Biochemist: The target is a DarT domain-containing protein from the Terrabacteria group.

Target sequence: MIHADARGGEATRVFHFTHIDNLSTIAREGLHCDSTVQGNGLLLQEVGNQDIKELRRRRRVPVPPGGVVSDYVPFYFAPRSPMMFAIHKGKVPTYQKGCDDVVYLVSTLGQLRAAGQPVLLTDRNATLAVAAFATDAGDLRIDWDLMGEPIWKNTDEYPDRREKRMAECLVHRLVEPNGIRALVTKTQAVADRVGRLVGATWPVYVRGGWYF

Starting minibinder sequence: MTEEEFKKEFKEYFKYTLPFFIYAYWMLTGSDSDEITEEEEEKFFEIYFKEYWEFYQEGKLERLFNLFFRR

A model of the two together, with the target as the first chain:
């Protein structure tokens, strides 16, 4: 299990996931935000919930550089997100094949910031009306302890733990291939397929425990 | 705006975000159930409505119509 290390500092790990079929395009052209992918038809295989993506296309970003949430490339602060769980349970109507072919792209806040694109953080899923946005983790109340917990029950005193587990790092428009440190797959068989698609672009690790 | 007017906007917002809460609920509870009961849904609604209404009254939340439903 990944610890919630670095607590918003430069070494804080961040996680994006996508379908293996998208990886060769990402290696050539970088990881684009949903707004660009939708406009250009570049996505070979979508695994995300379409209703949530529609809300993200409308949700204004209240701090510079502004725009809407879908103008940003999203990362979570831990694997095994609620969205990955939805894929695992077959609750994404447009993608019913489970998580086996889903691949993590892993980076850090420091590496993403070094690329020069604006980077924003949120204290809960950015789609939500109550999400707070800032450039500095110190200006937010991100629950770093929660990111490392295997179970995040809501309580009467803390009724929003589920939302806060979905805190995000948002990179404006594009992450170049050198902004990604590593890929992670569920199985060795998928890792071998990744190697054939993208060669030595990134190191590839197998972490079955990052999946349901 | 009145609490009643806000609640009407919140009902529409909650309707569109409900899948979000369902997925998180199932993961967090470890439930094998594919369904959330009407009682559970009403419980989630009341909890989140209270928080959102307080945020709105405190000036921490924009009108939900302007944020999500204005074209």
């Amino acid at each position: 299990m990944i610890h919630a290390d670095a607590r918003g500092g430069e070494a804080t790990r961040v996680f994006h996931f996508t379908h293996i079929d998208n990886l060769s395009t990402i290696a050539r052209e970088g990881l684009h935000c949903d707004s660009t992918v939708q406009g250009n038809g570049l996505l070979l295989q979508e695994v995300g919930n379409q209703d949530i993506k529609e809300l993200r296309r409308r949700r204004r970003v209240p701090v510079p550089p502004g725009g809407v949430v879908s103008d940003y490339v999203p990362f979570y602060f831990a694997p095994r997100s609620p969205m990955m769980f939805a894929i695992h349970k077959g609750k994404v109507p447009t993608y019913q094949k489970g998580c086996d072919d889903v691949v993590y792209l892993v980076s850090t806040l420091g590496q993403l910031r070094a690329a020069g694109q604006p980077v924003l953080l949120t204290d809960r899923n950015a789609t939500l009306a109550v999400a707070a946005f800032a450039t500095d983790a110190g200006d937010l109340r991100i629950d770093w302890d929660l990111m490392g917990e295997p179970i995040w029950k809501n309580t009467d005193e803390y009724p929003d733990r589920r939302e806060k587990r979905m805190a995000e790092c948002l990179v404006h428009r594009l992450v170049e291939p050198n902004g990604i440190r590593a890929l992670v797959t569920k199985t060795q068989a998928v890792a071998d397929r990744v190697g054939r698609l993208v060669g030595a672009t990134w190191p590839v690790y197998v972490r079955g425990g990052w999946y349901f | 705006m009145t609490e009643e007017e806000f609640k009407k906007e919140f009902k529409e917002y909650f309707k569109y975000t409900l899948p979000f809460f369902i997925y998180a609920y199932w993961m967090l509870t470890g439930s094998d159930s594919d369904e959330i009961t009407e009682e559970e849904e009403e419980k989630f609604f009341e909890i989140y409505f209270k928080e959102y209404w307080e945020f709105y009254q405190e000036g921490k939340l924009e009108r939900l119509f302007n944020l999500f439903f204005r074209r």

Structural biologist: The structures and the effect of each mutation are computed predictions, not measurements.

Biochemist: What does Y to F at binder position 52 do?

Structural biologist: Predicted affinity falls sharply. In helix 2, Y52 rests against the target's A129 and V130; with phenylalanine, the binder cannot be placed reliably. Only the hydroxyl is removed, which suggests that a polar group matters here, though the contacts show no partner for it.

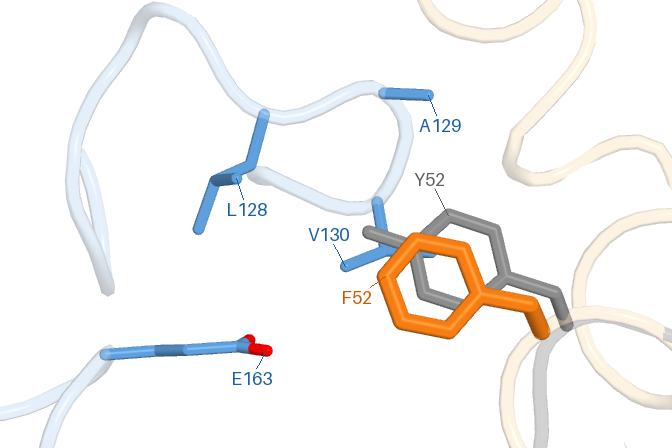
Y to F at position 52 near target L128, A129, V130 and E163, with the old side chain gray, the new one orange and the target's residues blue. Throughout, dashed lines are the polar contacts of just the one model drawn; the text goes by what most predictions agree on, which may be fewer bonds.

Biochemist: And F to N at position 68?

Structural biologist: Predicted affinity is lower than for the starting design. This loop phenylalanine lies against target L55, R59 and A129, and no dependable binding mode emerges with asparagine. A small amide probably cannot replace the ring's broad nonpolar surface.

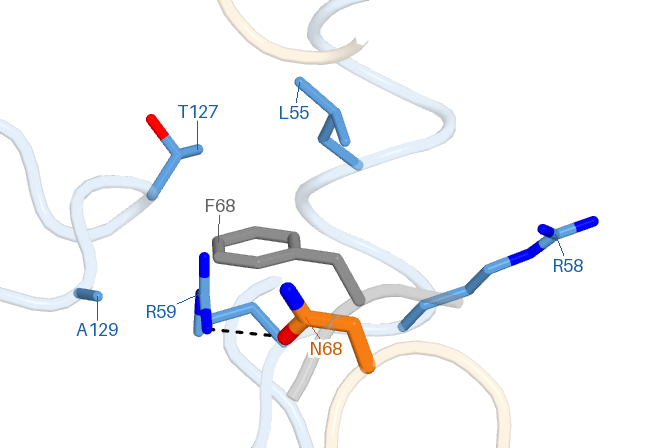
F to N at position 68, beside target L55, R59 and A129.

Biochemist: What about Y to I at position 23, Y to A at 48 and L to D at 67?

Structural biologist: Predicted affinity falls, so the starting design stays. Originally, Y23 in helix 1 touches target A86 and hydrogen-bonds to K91's backbone, Y48 in helix 2 hydrogen-bonds to target N154, and the loop's L67 meets target R59 and A129. The mutant's placement is uncertain, and no single mutation can be blamed.

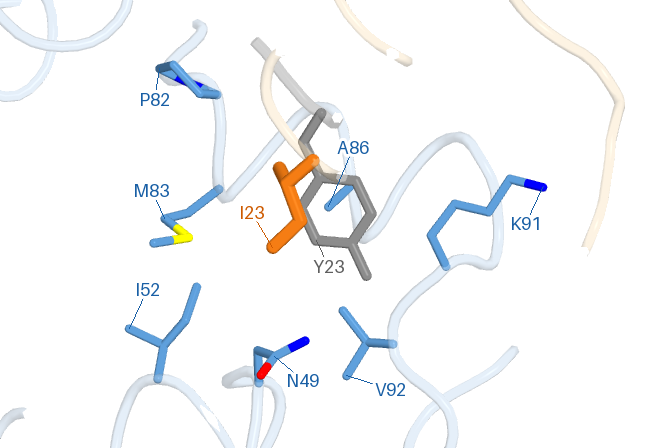
Y to I at position 23, with target A86 and K91.

Biochemist: How do A to F at position 24 and L to E at 28 fare?

Structural biologist: Predicted affinity rises, making this the best design so far. Both sit in helix 1. F24 keeps alanine's contact with target R162 and also reaches M166. Where L28 lay against target W152, K153 and R162, E28 touches N154 and forms a salt bridge with R162. Fuller packing, charge pairing or both could be responsible.

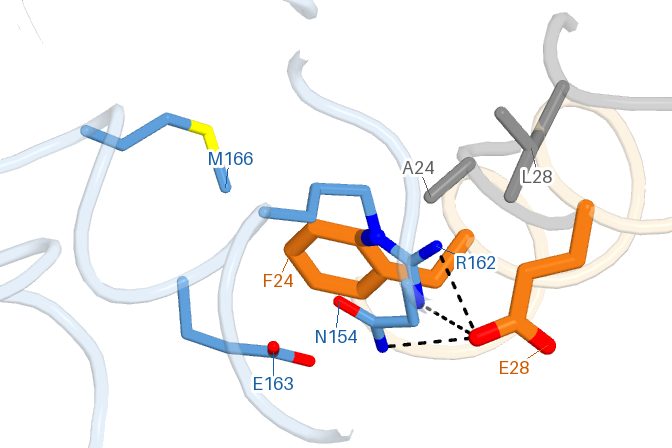
A to F at position 24 and L to E at 28, near target N154, R162 and M166.

Biochemist: From there, what about F to P at position 24, L to Y at 61 and L to S at 67?

Structural biologist: That design has lower predicted affinity and no reliable placement. Before, F24 meets target R162 and M166, the loop's L61 covers target A129 and V130, and L67 touches target R59 and A129 while its backbone bonds to R60's. Proline may distort the helix and serine offers less nonpolar surface, but the effects cannot be separated.

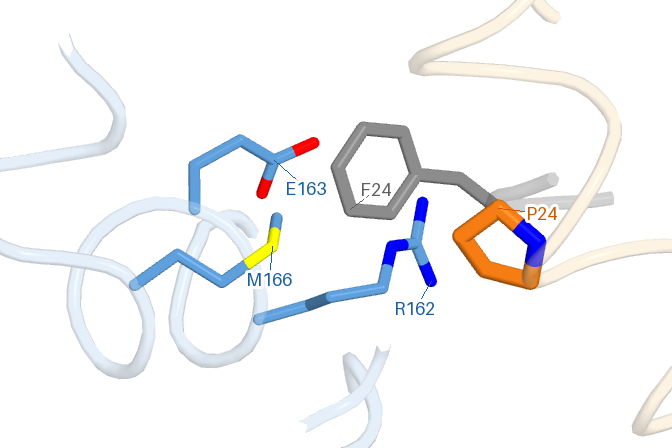
F to P at position 24, facing target R162, E163 and M166.

Biochemist: And F to G at position 68 with R to E at 70?

Structural biologist: Predicted affinity falls. Glycine only grazes target R59 and A129, where the ring used to rest. E70, also in the loop, turns a marginal contact with target R60 into a salt bridge, but the binder shifts, losing the hydrogen bonds from Y13 to target A129 and from L67 to target R60. The new contacts apparently do not compensate.

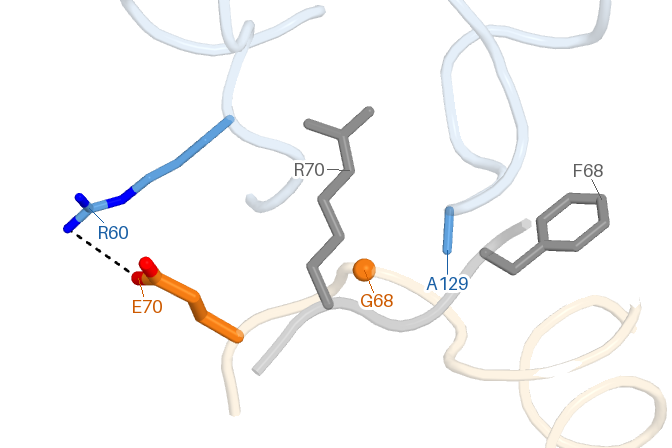
F to G at position 68 and R to E at 70, with target R60 and A129.

Biochemist: What happens with E to L at position 51?

Structural biologist: Predicted affinity is higher, and the mutation is carried forward. The helix 2 glutamate sits close to target D160, negative beside negative. Leucine nestles against that aspartate, probably relieving the repulsion. Binder E28 also gains a hydrogen bond to the backbone of target N154.

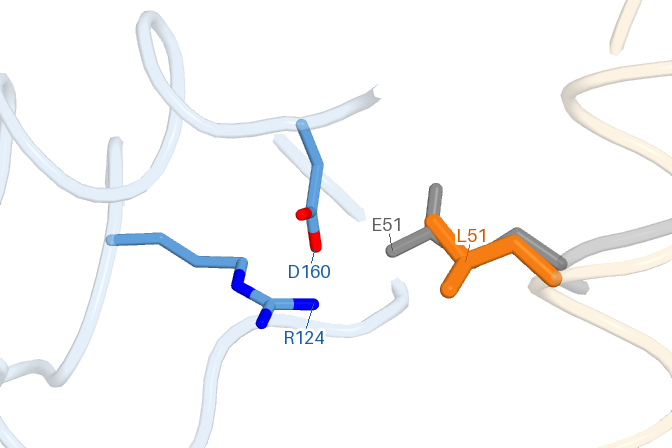
E to L at position 51, beside target R124 and D160.

Biochemist: What about T to M at position 17, M to A at 27 and F to Y at 69?

Structural biologist: Together they raise predicted affinity, giving the best design so far. In helix 1, T17 only brushes target L55, whereas the longer, nonpolar methionine lies across L55, T127 and L128. A27 keeps target A86 but gives up F85. The loop's Y69 reaches target R58, where phenylalanine had no steady partner. The added packing may outweigh some contacts lost elsewhere, though no mutation can take the credit alone.

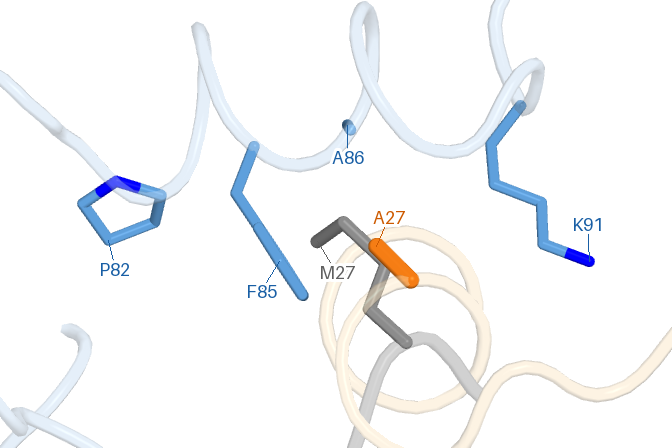
M to A at position 27, near target P82, F85, A86 and K91.

Biochemist: And M to N at position 17, W to E at 26 and F to E at 68?

Structural biologist: Predicted affinity is lower. N17 loses target T127 and L128 and scarcely reaches L55. Position 26, in helix 1, skims target K91 either way, while E68 keeps target R59 and adds A129. Lost hydrophobic surface at 17 and 68 is a plausible cause.

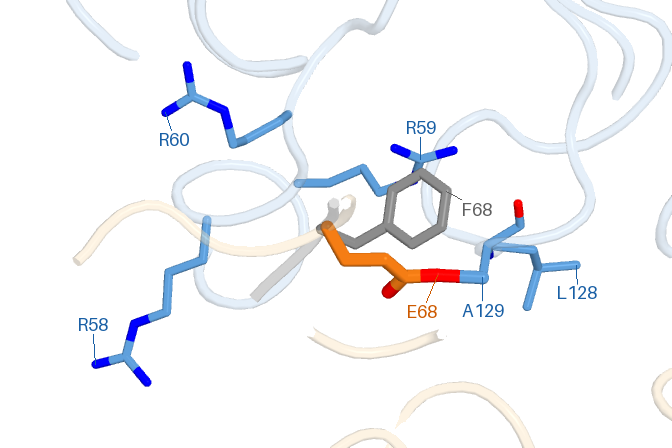
F to E at position 68, with target R58, R59, R60 and A129.

Biochemist: How about Y to I at position 23 with Y to H at 52?

Structural biologist: Predicted affinity is about the same, so neither is kept. I23 retains target N49, A86 and K91 but loses I52, which binder F24 picks up. H52 holds target V130 but not A129. Histidine's tolerance here, unlike phenylalanine's earlier, fits a preference for a polar ring, although the surrounding sequence differs.

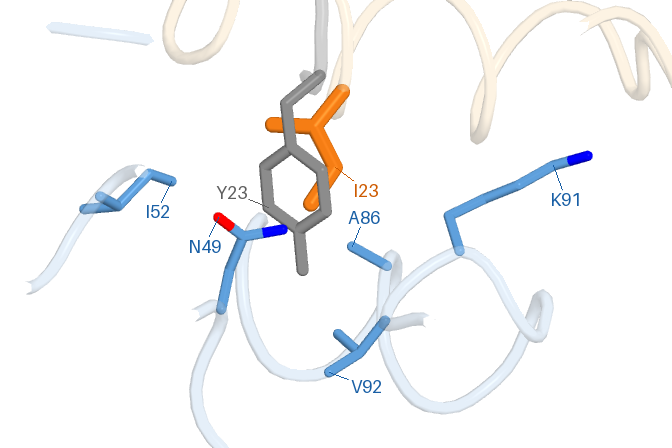
Y to I at position 23, among target N49, I52, A86 and K91.

Biochemist: What does P to T at position 19 do?

Structural biologist: It leaves predicted affinity essentially unchanged, and proline stays. In helix 1, proline grazes target I52, while threonine rests on target D51. That contact seems to add little.

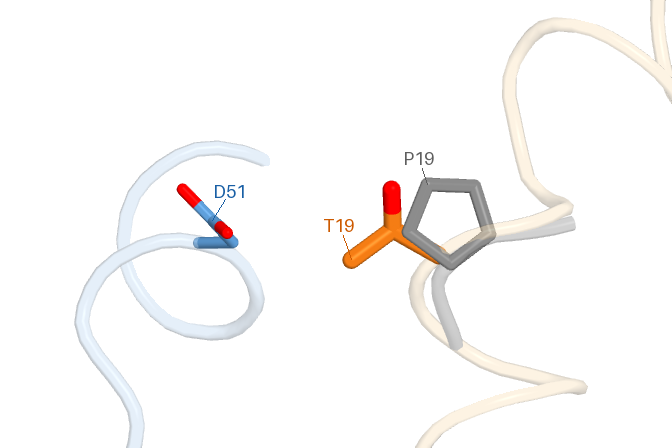
P to T at position 19, beside target D51.

Biochemist: And Y to I at position 23 with F to H at 55?

Structural biologist: Predicted affinity holds roughly level, so the best design so far stands. Binder F24 again takes over target I52 from position 23. In helix 2, H55 touches target V130 just as phenylalanine does, suggesting that either ring serves.

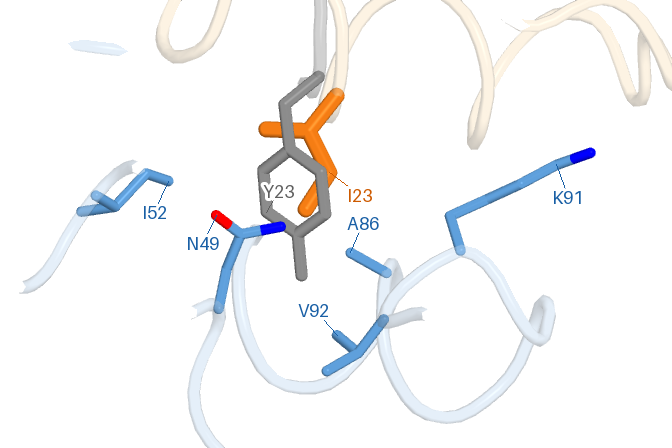
Y to I at position 23, near target N49, I52, A86 and K91.

Biochemist: What about Y to W at position 23 and A to E at 27?

Structural biologist: Predicted affinity falls. W23 keeps tyrosine's partners and adds target V92, E27 trades target A86 for F85, and binder W26 gains packing. However, binder S31 loses its backbone hydrogen bond to target K91. That loss, or a charge against nonpolar F85, may outweigh the gains.

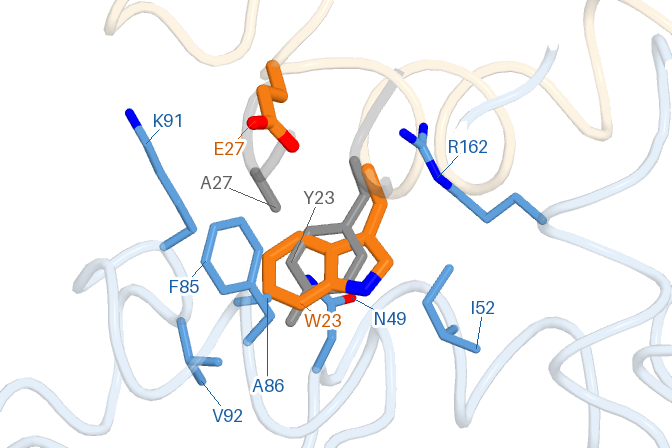
Y to W at position 23 and A to E at 27, with target F85, A86, K91 and V92.

Biochemist: And Y to I at position 13?

Structural biologist: Predicted affinity is far lower. This helix 1 tyrosine lies on target A129 and hydrogen-bonds to its backbone. Isoleucine, shorter and without a hydroxyl, finds no lasting contact, and binder Y69 also loses target R58. The tyrosine probably anchors this side of the interface.

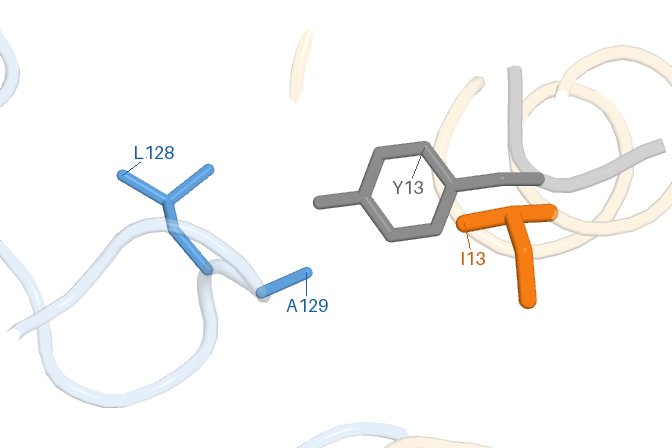
Y to I at position 13, beside target L128 and A129.

Biochemist: How do P to Q at position 19, F to N at 21 and F to E at 68 fare?

Structural biologist: They lower predicted affinity. Q19 meets target D51, and N21 in helix 1 swaps packing against target L128 for hydrogen bonds to R162 and E163. E68 adds a salt bridge with target R59 and a backbone bond to R60. Meanwhile, binder M17 loses target L55 and T127. Polar groups must shed water to pair, so they may not repay the lost hydrophobic packing.

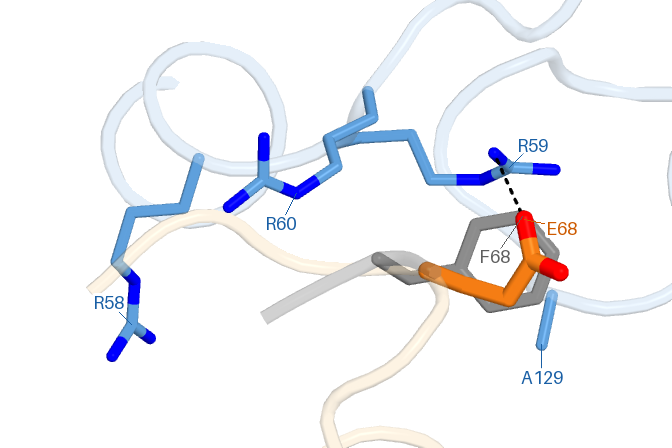
F to E at position 68, near target R58, R59, R60 and A129.

Biochemist: And A to W at position 27 with S to W at 31?

Structural biologist: Predicted affinity falls. W27 leaves target A86 for F85, K91, W152 and R162, while the loop's W31 loses serine's backbone hydrogen bond to target K91. Binder F24 no longer packs against target R162, nor Y69 against target R58. Despite new hydrogen bonds elsewhere, the bulky rings may disturb the fit.

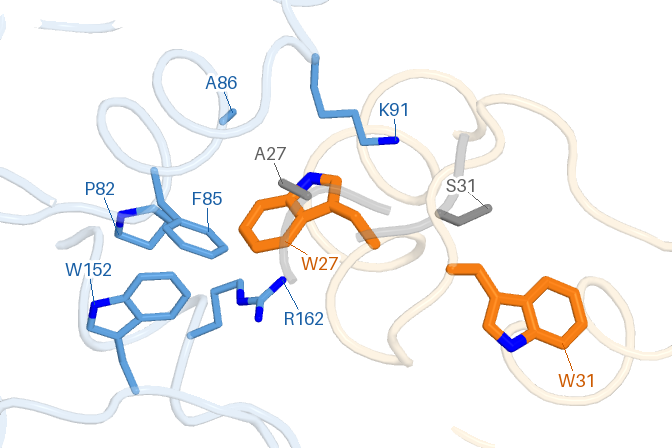
A to W at position 27 and S to W at 31, with target F85, K91, W152 and R162.

Biochemist: Which design is best overall?

Structural biologist: The one carrying M17, F24, A27, E28, L51 and Y69. Its predicted affinity is far higher than the starting design's, and its interface is modelled with confidence.

Final sequence: MTEEEFKKEFKEYFKYMLPFFIYFYWAETGSDSDEITEEEEEKFFEIYFKLYWEFYQEGKLERLFNLFYRR

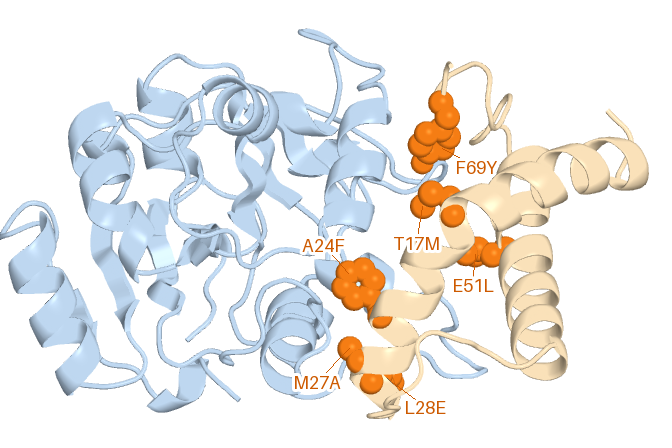
The whole final complex, with the target pale blue, the binder pale orange and side chains that differ from the start as orange spheres.

Biochemist: So what does this target want from a binder?

Structural biologist: The predictions favor a largely hydrophobic face on helix 1, with M17, F20 and F21 around target L128, and F24 against target P82, M83, R162 and M166. They favor tyrosine at binder position 13, bonding to the backbone of target A129, a polar ring at 52 beside target V130, and phenylalanine at 68 against target R59. Charge appears to matter too, with glutamate at 28 pairing with target R162 and neutral leucine at 51 beside target D160. Of the retained mutations, only that leucine is assessed alone.

Binder positions 19, 23 and 55 tolerate some change. The predictions argue against losing Y13, putting phenylalanine at 52, an acid at 51, or small or polar residues at 68. Less certainly, since these come in combinations, they disfavor polar replacements at 17 and 21, proline at 24, and bulk or charge around 27 and 31. Extra salt bridges and hydrogen bonds do not reliably raise predicted affinity when existing packing is lost.